# Designing a minibinder for a rhodanese domain-containing protein

Our target is a bacterial rhodanese domain-containing protein.

Target sequence: MSRELLSRRNALIGGGVVVLGAGAAFAGRSYVMRVSVEGDLLTPPEAHDHATAGRITLVDIRRPDEWAETGVGEGAVPLDMRRLDFIAALDKATGGDRTVPIALICARGVRSRKMTERLTDAGYTHIIDIPEGMLGSRAGPGWLKRGVPTVSYSDS

Starting minibinder: SEEERLLRLGYRLARQFAPEEQARAEVRELREKWGEFRRFARENRDRGLSSEEAFIDFYFEVFFGRQ

Modelled complex:
């Protein structure tokens, strides 16, 4: 293993025939796991898998009474989108790195789609939407109906 | 006026989520709903919200609800 190969692998650049056969297998596995969180959309089961593995920051942008009613998805950080300091709080939760993968979920995908646009305009480069939401939408049945785990929220 | 101050806050909120043309349309709707906002604020008086906090909540009720 070499640091030079790690730099090339981290840059997501495919190599020539030798790279294909020479075995980026171990680094490729780690690289593939990080790359598997590409794209603009996740389903609730995918978001749960990635969040609990620490591959994304999953943020539930609903209101406290909504969290109390349903719980929040396991692995999610509750952060009310109505906060005037929402972006500052999100930066704090992500260590100020706006390139890390952040997935947004709300009830039915309307709020999270709008927040995706707002954060993209603010310079976040890896925002992921979950259009099914907690309760379902045209995209699918949603976190709850799919039976994806939740954690109780009770602090008013 | 308080109305004009809060409508400027409404514009700032709308611009967080929409381009200028849509944000101006939303502010026109908030202006049309000023009486509705005052009722909302009265009904929520026990929550201890400032005028700004109540207006922010009203904005999100009008344009986002719980979708």
């Amino acid at each position: 293993m070499s640091r030079e190969l790690l730099s090339r692998r981290n840059a997501l650049i495919g190599g020539g025939v030798v790279v294909l056969g020479a075995g980026a297998a171990f680094a490729g596995r780690s690289y593939v796991m990080r790359v598997s969180v590409e794209g603009d959309l996740l389903t609730p089961p995918e978001a749960h898998d990635h969040a609990t593995a620490g591959r994304i920051t999953l943020v539930d942008i609903r209101r406290p009474d909504e969290w109390a009613e349903t719980g929040v998805g396991e692995g999610a950080v509750p952060l009310d989108m109505r906060r005037l300091d929402f972006i500052a709080a999100l930066d704090k939760a992500t260590g100020g790195d706006r390139t890390v993968p952040i997935a947004l979920i709300c009830a039915r995908g309307v709020r999270s789609r709008k927040m995706t646009e707002r954060l993209t305009d603010a310079g976040y480069t890896h925002i992921i939407d979950i259009p099914e939401g907690m309760l379902g939408s045209r995209a699918g049945p949603g976190w709850l109906k799919r039976g994806v785990p939740t954690v109780s929220y009770s602090d008013s | 006026s308080e109305e004009e101050r809060l409508l400027r806050l409404g514009y700032r909120l709308a611009r967080q989520f929409a381009p200028e043309e849509q944000a101006r349309a939303e502010v026109r709707e908030l202006r049309e709903k000023w009486g509705e906002f005052r009722r909302f604020a009265r009904e929520n008086r026990d929550r201890g919200l400032s005028s700004e906090e109540a207006f922010i909540d009203f904005y999100f009720e009008v344009f986002f609800g719980r979708q």

Every structure and outcome here is computed, so each verdict comes from a prediction and not from an assay.

## The first helix and the supporting scaffold

The first trial is Q16K/F17Y. Benchmarked against the incumbent, our best design so far, it ranks far lower for predicted binding. In the starting binder, Gln16 hydrogen-bonds to target Arg118, while Phe17 rests on target Met81, Lys114, Met115 and Arg118. The variant finds no reliable pose. A lysine beside that arginine could be repelled, but we cannot separate the two swaps.

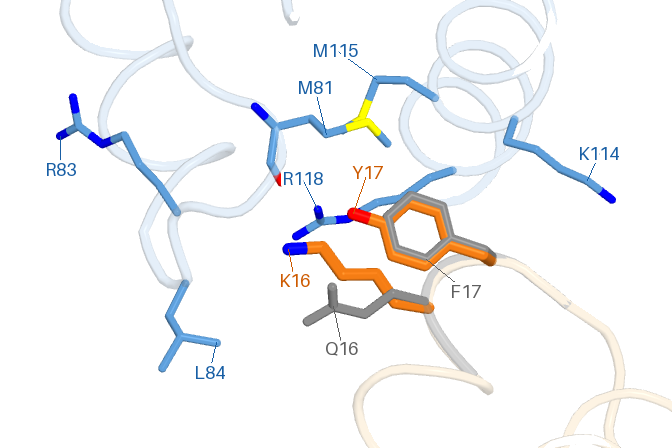
Q16K/F17Y on the earlier pose near target Met81, Met115 and Arg118, with old side chains gray, new ones orange and target residues blue. The close-ups each come from a single predicted structure, whose polar contacts are dashed; the text follows the consensus of the predictions, so the two can differ.

Next, Q16E/F64Q is thought to leave the binder much less able to bind. Again the model cannot place it with confidence. Glutamate might seem to suit target Arg118, but we also lose the binder's Phe64 ring, which lies against target Met81, Arg111 and Lys114. A polar glutamine is probably a poor substitute there.

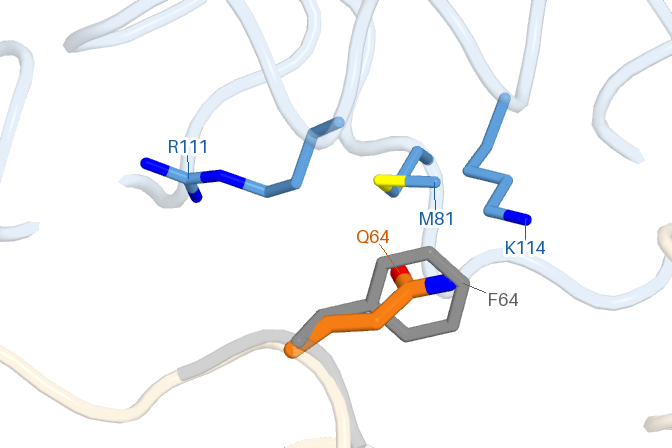
F64Q on the earlier pose, with target Met81, Arg111 and Lys114.

For E36D, the predicted interface is better than the incumbent's. Neither glutamate nor the shorter aspartate makes a lasting target contact from this spot on the binder's second helix. The pose shifts, but the contacts do not explain the gain. We carry Asp36 forward.

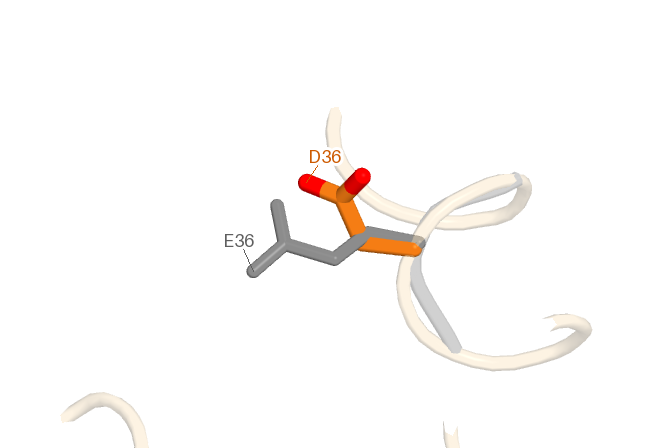
E36D on the new pose, with no target residue close enough to draw.

With F17Y/R66W, modelled binding holds about steady. The binder's Tyr17 keeps target Met115 and Arg118, trading Met81 and Lys114 for Ile87 and Leu119. Trp66 keeps the backbone hydrogen bond to target Arg111, giving up both a salt bridge to Asp65 and an uncomfortable closeness to Arg63. Gains and losses may cancel, and the incumbent stays.

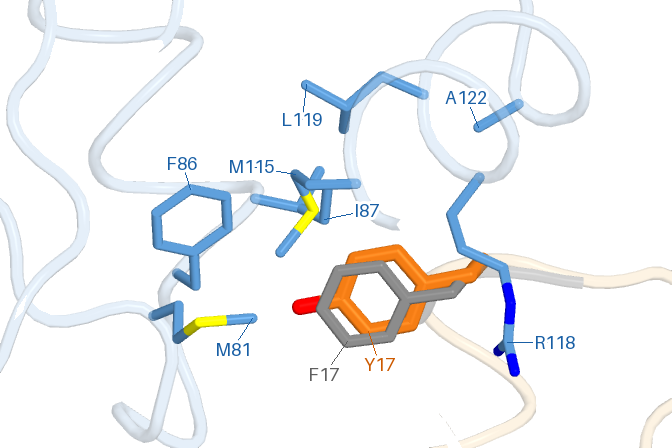
F17Y on the new pose, among target Ile87, Met115, Arg118 and Leu119.

We try L49F, and binding drops sharply, per the model. The binder's Leu49 sits in the loop between its second and third helices, with no regular target contact, yet the variant has no dependable pose. Perhaps the bulkier ring disturbs the loop that positions the third helix.

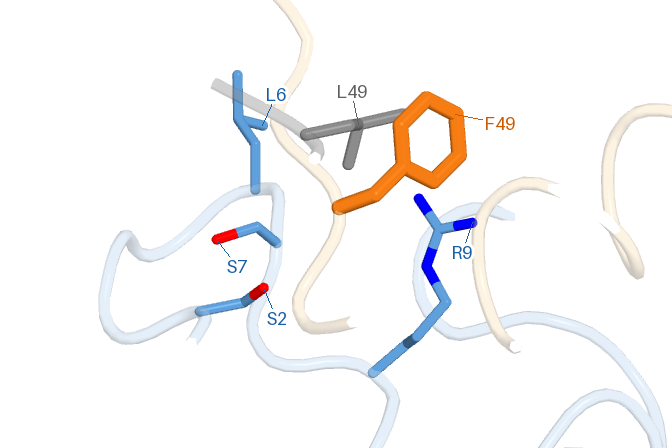
L49F on the earlier pose, near target Leu6, Ser7 and Arg9.

Set against the incumbent, L13Y ranks lower for predicted binding. Leu13, on the binder's first helix, touches target Leu84. Tyrosine reaches across target Met81 through Leu84 and hydrogen-bonds to the Met81 backbone. Meanwhile, binder Gln16 leaves target Arg118 for the backbone of Arg83 and Leu84, and binder Phe17 loses Met81. Notice that a side chain can touch more of the target without improving the design.

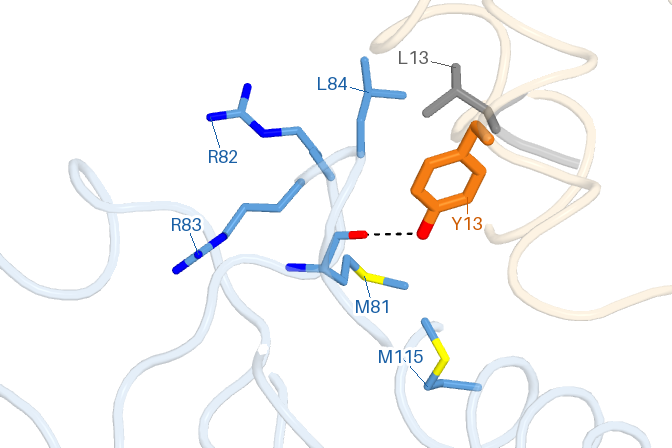
L13Y on the new pose, beside target Met81, Arg82, Arg83 and Leu84.

## The connecting loop and the face around target Arg82

S50T is expected to leave the binder about as able to bind as before. The swap adds a methyl group in the connecting loop, and neither residue engages the target consistently. The pose moves, but we keep serine.

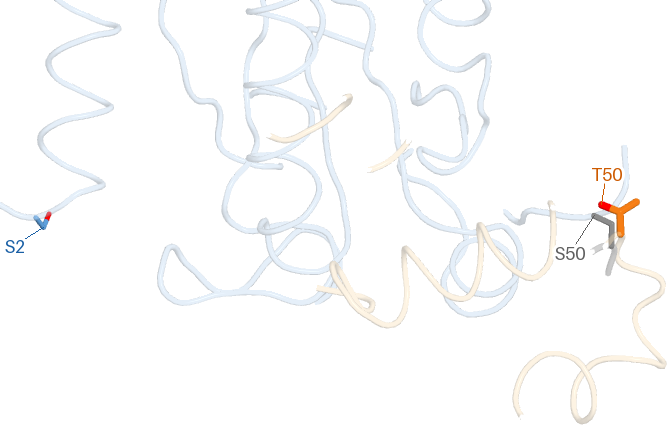
S50T, with target Ser2.

For R47Q/F60L, the computed interface is far worse than the incumbent's. Removing the binder's Arg47 takes a positive charge away from target Arg82, which sounds helpful. But Phe60, on the third helix, covers target Met81 and Arg82, and leucine reaches only Arg82. Binder Gly65 also loses its backbone hydrogen bond to target Arg63. The missing ring is a plausible cause, though this pair cannot prove it.

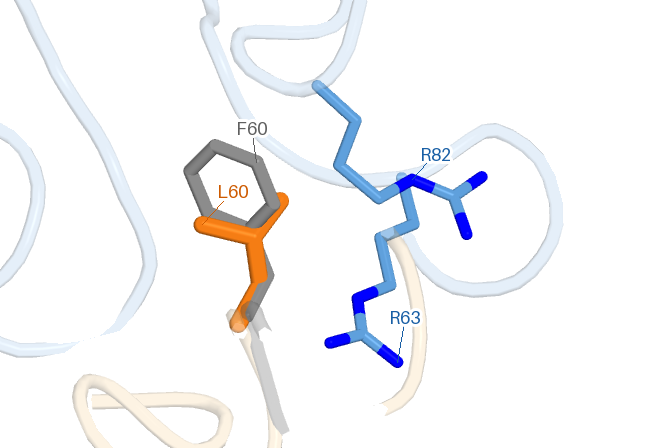
F60L on the new pose, with target Arg63 and Arg82.

With D46I/L49W, predicted binding weakens greatly. Neither original binder residue holds on to the target, and the variant yields no trustworthy pose. This is another large aromatic at position 49, so crowding in the loop is a reasonable guess, although replacing Asp46 could also matter.

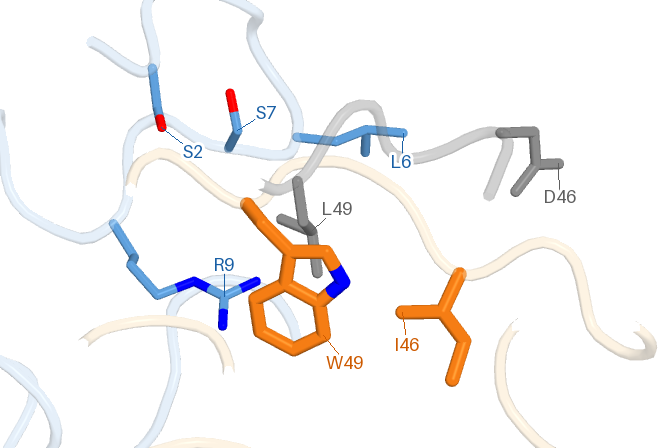
D46I/L49W on the earlier pose, near target Leu6, Ser7 and Arg9.

Now we try L49F/D57T, and modelled binding falls a long way. The binder's Asp57 forms a salt bridge with target Arg82, which neutral threonine reduces to a hydrogen bond. Phe49 stays off the target. Since L49F fares badly alone, we cannot tell what losing the salt bridge costs.

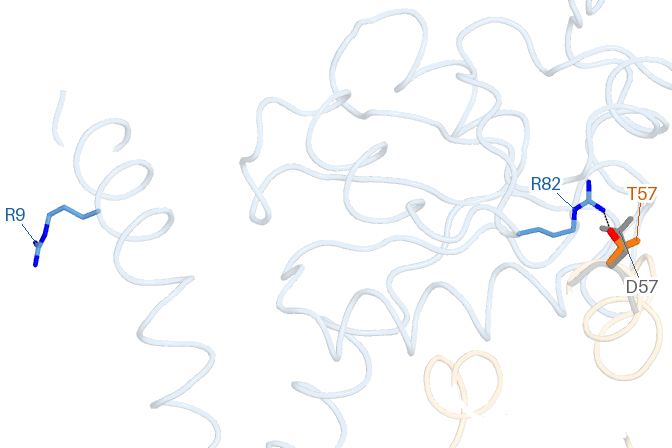
D57T, with target Arg9 and Arg82.

Compared with the incumbent, F60W ranks lower for predicted binding. Tryptophan keeps the contacts with target Met81 and Arg82 and adds Met115. As with L13Y, however, binder Gln16 leaves target Arg118 and binder Phe17 loses Met81. The larger ring may fit less comfortably where phenylalanine already covers the surface.

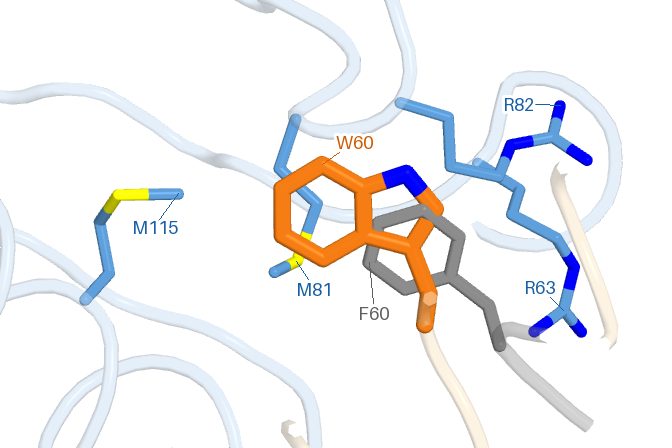
F60W, among target Arg63, Met81, Arg82 and Met115.

L9Y/L49N is thought to leave binding essentially unchanged, so we adopt neither swap. The binder's Leu9 only grazes target Leu84, whereas tyrosine settles against it. Asn49 makes no persistent contact, and its tolerance here suggests that the earlier trouble at 49 comes from bulk. Binder Gln16 again leaves target Arg118 for backbone partners, so that move need not mean a worse design.

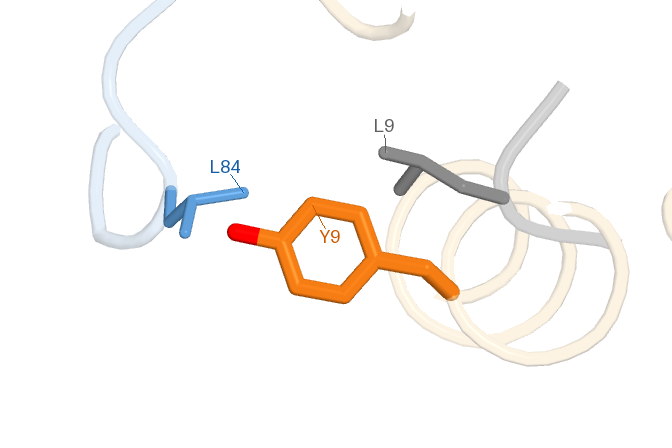
L9Y, next to target Leu84.

## The third helix, its flanking loop and the tail

For R47A/F64N, the predicted interface is much poorer than the incumbent's. Alanine removes the binder's positive charge near target Arg82. Asn64 keeps target Lys114 and hydrogen-bonds to Arg118, but loses the phenylalanine's contacts with Met81 and Arg111. As with glutamine here, a polar group seems unable to replace a broad nonpolar face, though both results involve a second swap.

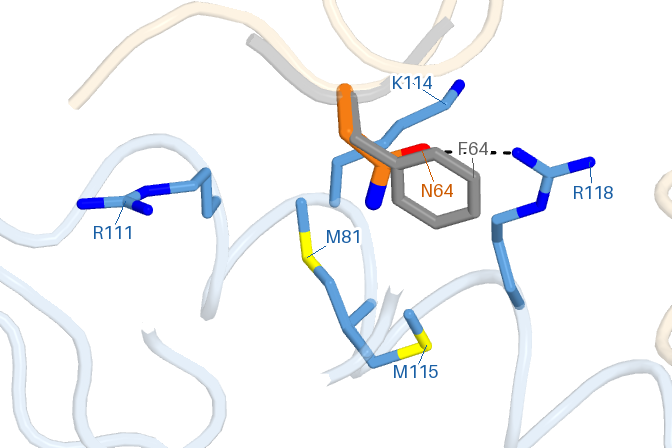
F64N on the new pose, with target Met81, Arg111, Lys114 and Arg118.

With G65Q, computed binding stays about level. The binder's Gly65 makes a backbone hydrogen bond to target Arg63, while glutamine leans on target Arg111 in a different pose. One contact replaces another with no evident benefit, and glycine stays.

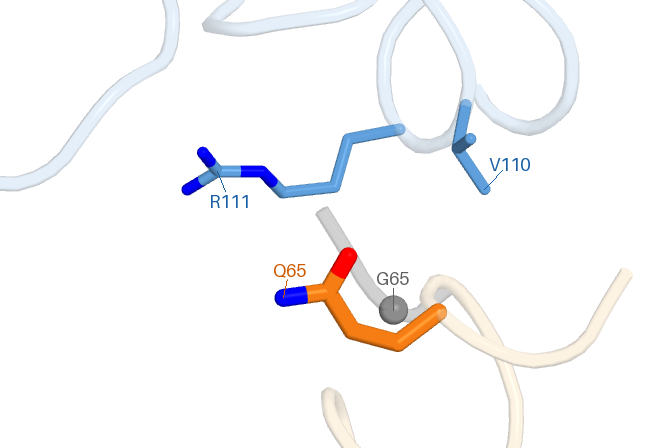
G65Q on the new pose, beside target Val110 and Arg111.

We try R12F/Q67R, and binding holds roughly steady, per the model. The binder's Arg12 has no stable target partner, and phenylalanine merely brushes target Leu84. At the binder's C-terminus, Arg67 does what Gln67 does, touching target Val110 and making backbone-to-backbone hydrogen bonds with Arg108, Gly109 and Val110. A main-chain grip would explain why the side chain can vary. We keep the incumbent.

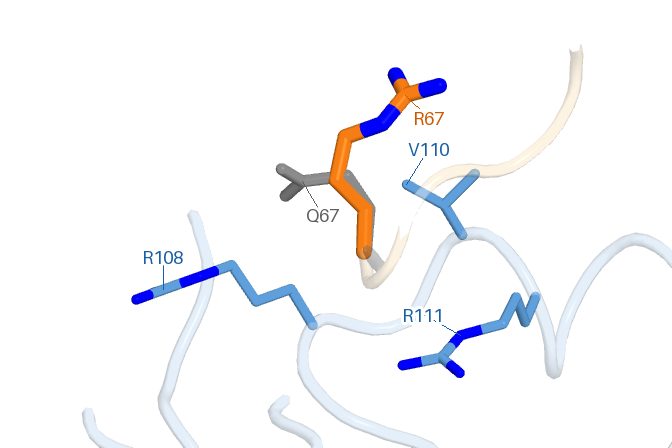
Q67R, with target Arg108, Val110 and Arg111.

Benchmarked against the incumbent, G48L ranks far lower for predicted binding. The binder's Gly48 has no sustained target contact, yet with leucine no convincing pose emerges. Glycine can adopt backbone angles that strain other residues, and the turn out of the second helix may need that freedom.

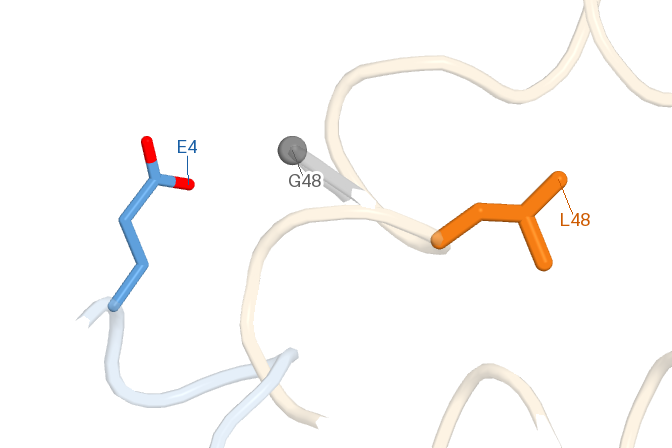
G48L on the earlier pose, near target Glu4.

R47Y/D57G is expected to leave the binder far less able to bind. The pair removes both binder charges near target Arg82, the repulsive Arg47 and the attractive Asp57, and the model cannot settle on a pose. Glycine may also loosen the third helix. Every swap at 47 so far has a partner at an interface position, so the value of relieving that repulsion remains unknown.

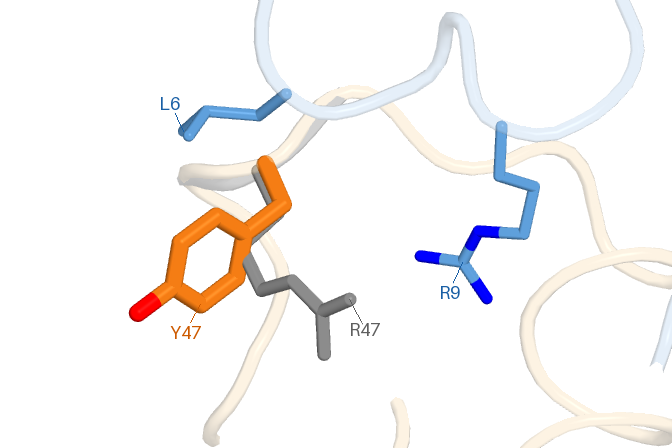
R47Y on the earlier pose, near target Leu6 and Arg9.

For Y59F/Q67D, the modelled interface is better than the incumbent's. Binder position 59 loses a hydroxyl and has no consistent target contact either way. Asp67 preserves the backbone hydrogen bonds to target Arg108, Gly109 and Val110, and now also lies against Arg108, where a negative charge should be welcome. Binder Gln16 moves from target Arg118 to the backbone of Arg83, Leu84 and Phe86. We cannot credit either swap alone, and we carry both forward.

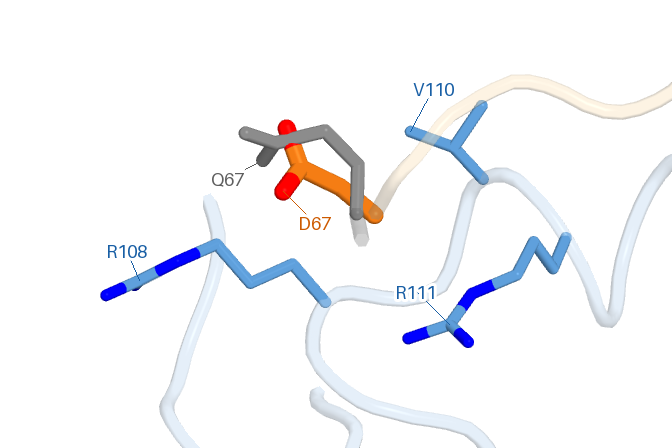
Q67D, with target Arg108, Val110 and Arg111.

With F64H/D67E, predicted binding weakens severely. In the incumbent, the binder's Phe64 spans target Met81, Lys114, Met115 and Arg118, while histidine retains only Lys114. Glu67 keeps the same contacts as aspartate. That points toward the smaller, more polar ring at 64 as the likelier cause.

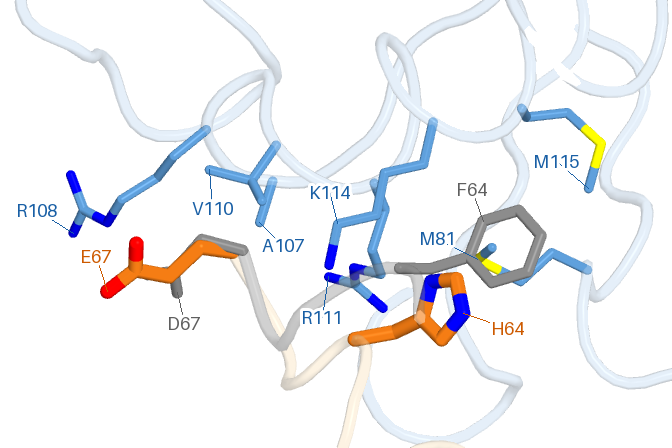
F64H/D67E, among target Met81, Arg108, Val110, Lys114 and Met115.

## The interface as a whole

The best design carries E36D/Y59F/Q67D. It ranks far above the starting binder for predicted binding, and its interface is modelled with confidence.

Final minibinder: SEEERLLRLGYRLARQFAPEEQARAEVRELREKWGDFRRFARENRDRGLSSEEAFIDFFFEVFFGRD

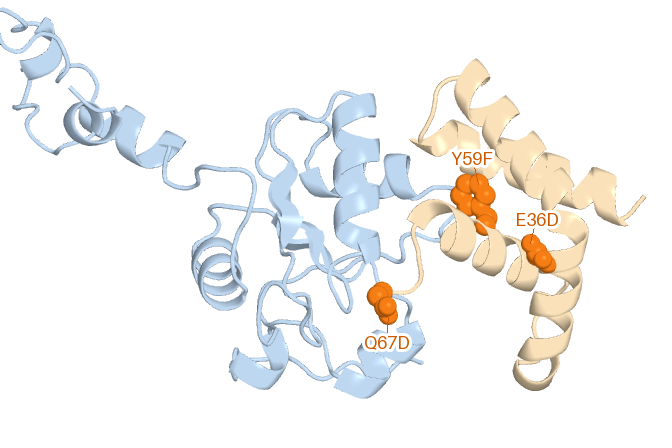
The final complex, with the target pale blue, the binder pale orange and side chains that differ from the start shown as orange spheres.

So what does this target want? The predictions favor a nonpolar center built from the binder's Phe17, Phe60 and Phe64, covering target Met81, Phe86, Ile87, Met115 and the long side chains of nearby arginines and lysine. Phenylalanine fares best at 60, and every variant with a polar residue at 64 falls far behind, though always with another swap. Position 17 can accept tyrosine, at least alongside R66W. Binder Leu9 and Leu13 cover target Leu84, and Gln16 supplies a neutral amide for the target backbone at Arg83, Leu84, Phe86 and Ile87.

Around that center, the favored design meets arginines with acids: binder Asp57 pairs with target Arg82, and binder Glu26 with target Arg118. The tail holds target Arg108 through Arg111 mainly by backbone hydrogen bonds, with a short acidic side chain at binder position 67.

Away from the interface, the predictions favor keeping the binder's Asp36, Gly48 and Phe59. They argue against bulky aromatics at 49, tyrosine at 13 and tryptophan at 60, and they suggest caution about charging position 16 or removing the acid at 57.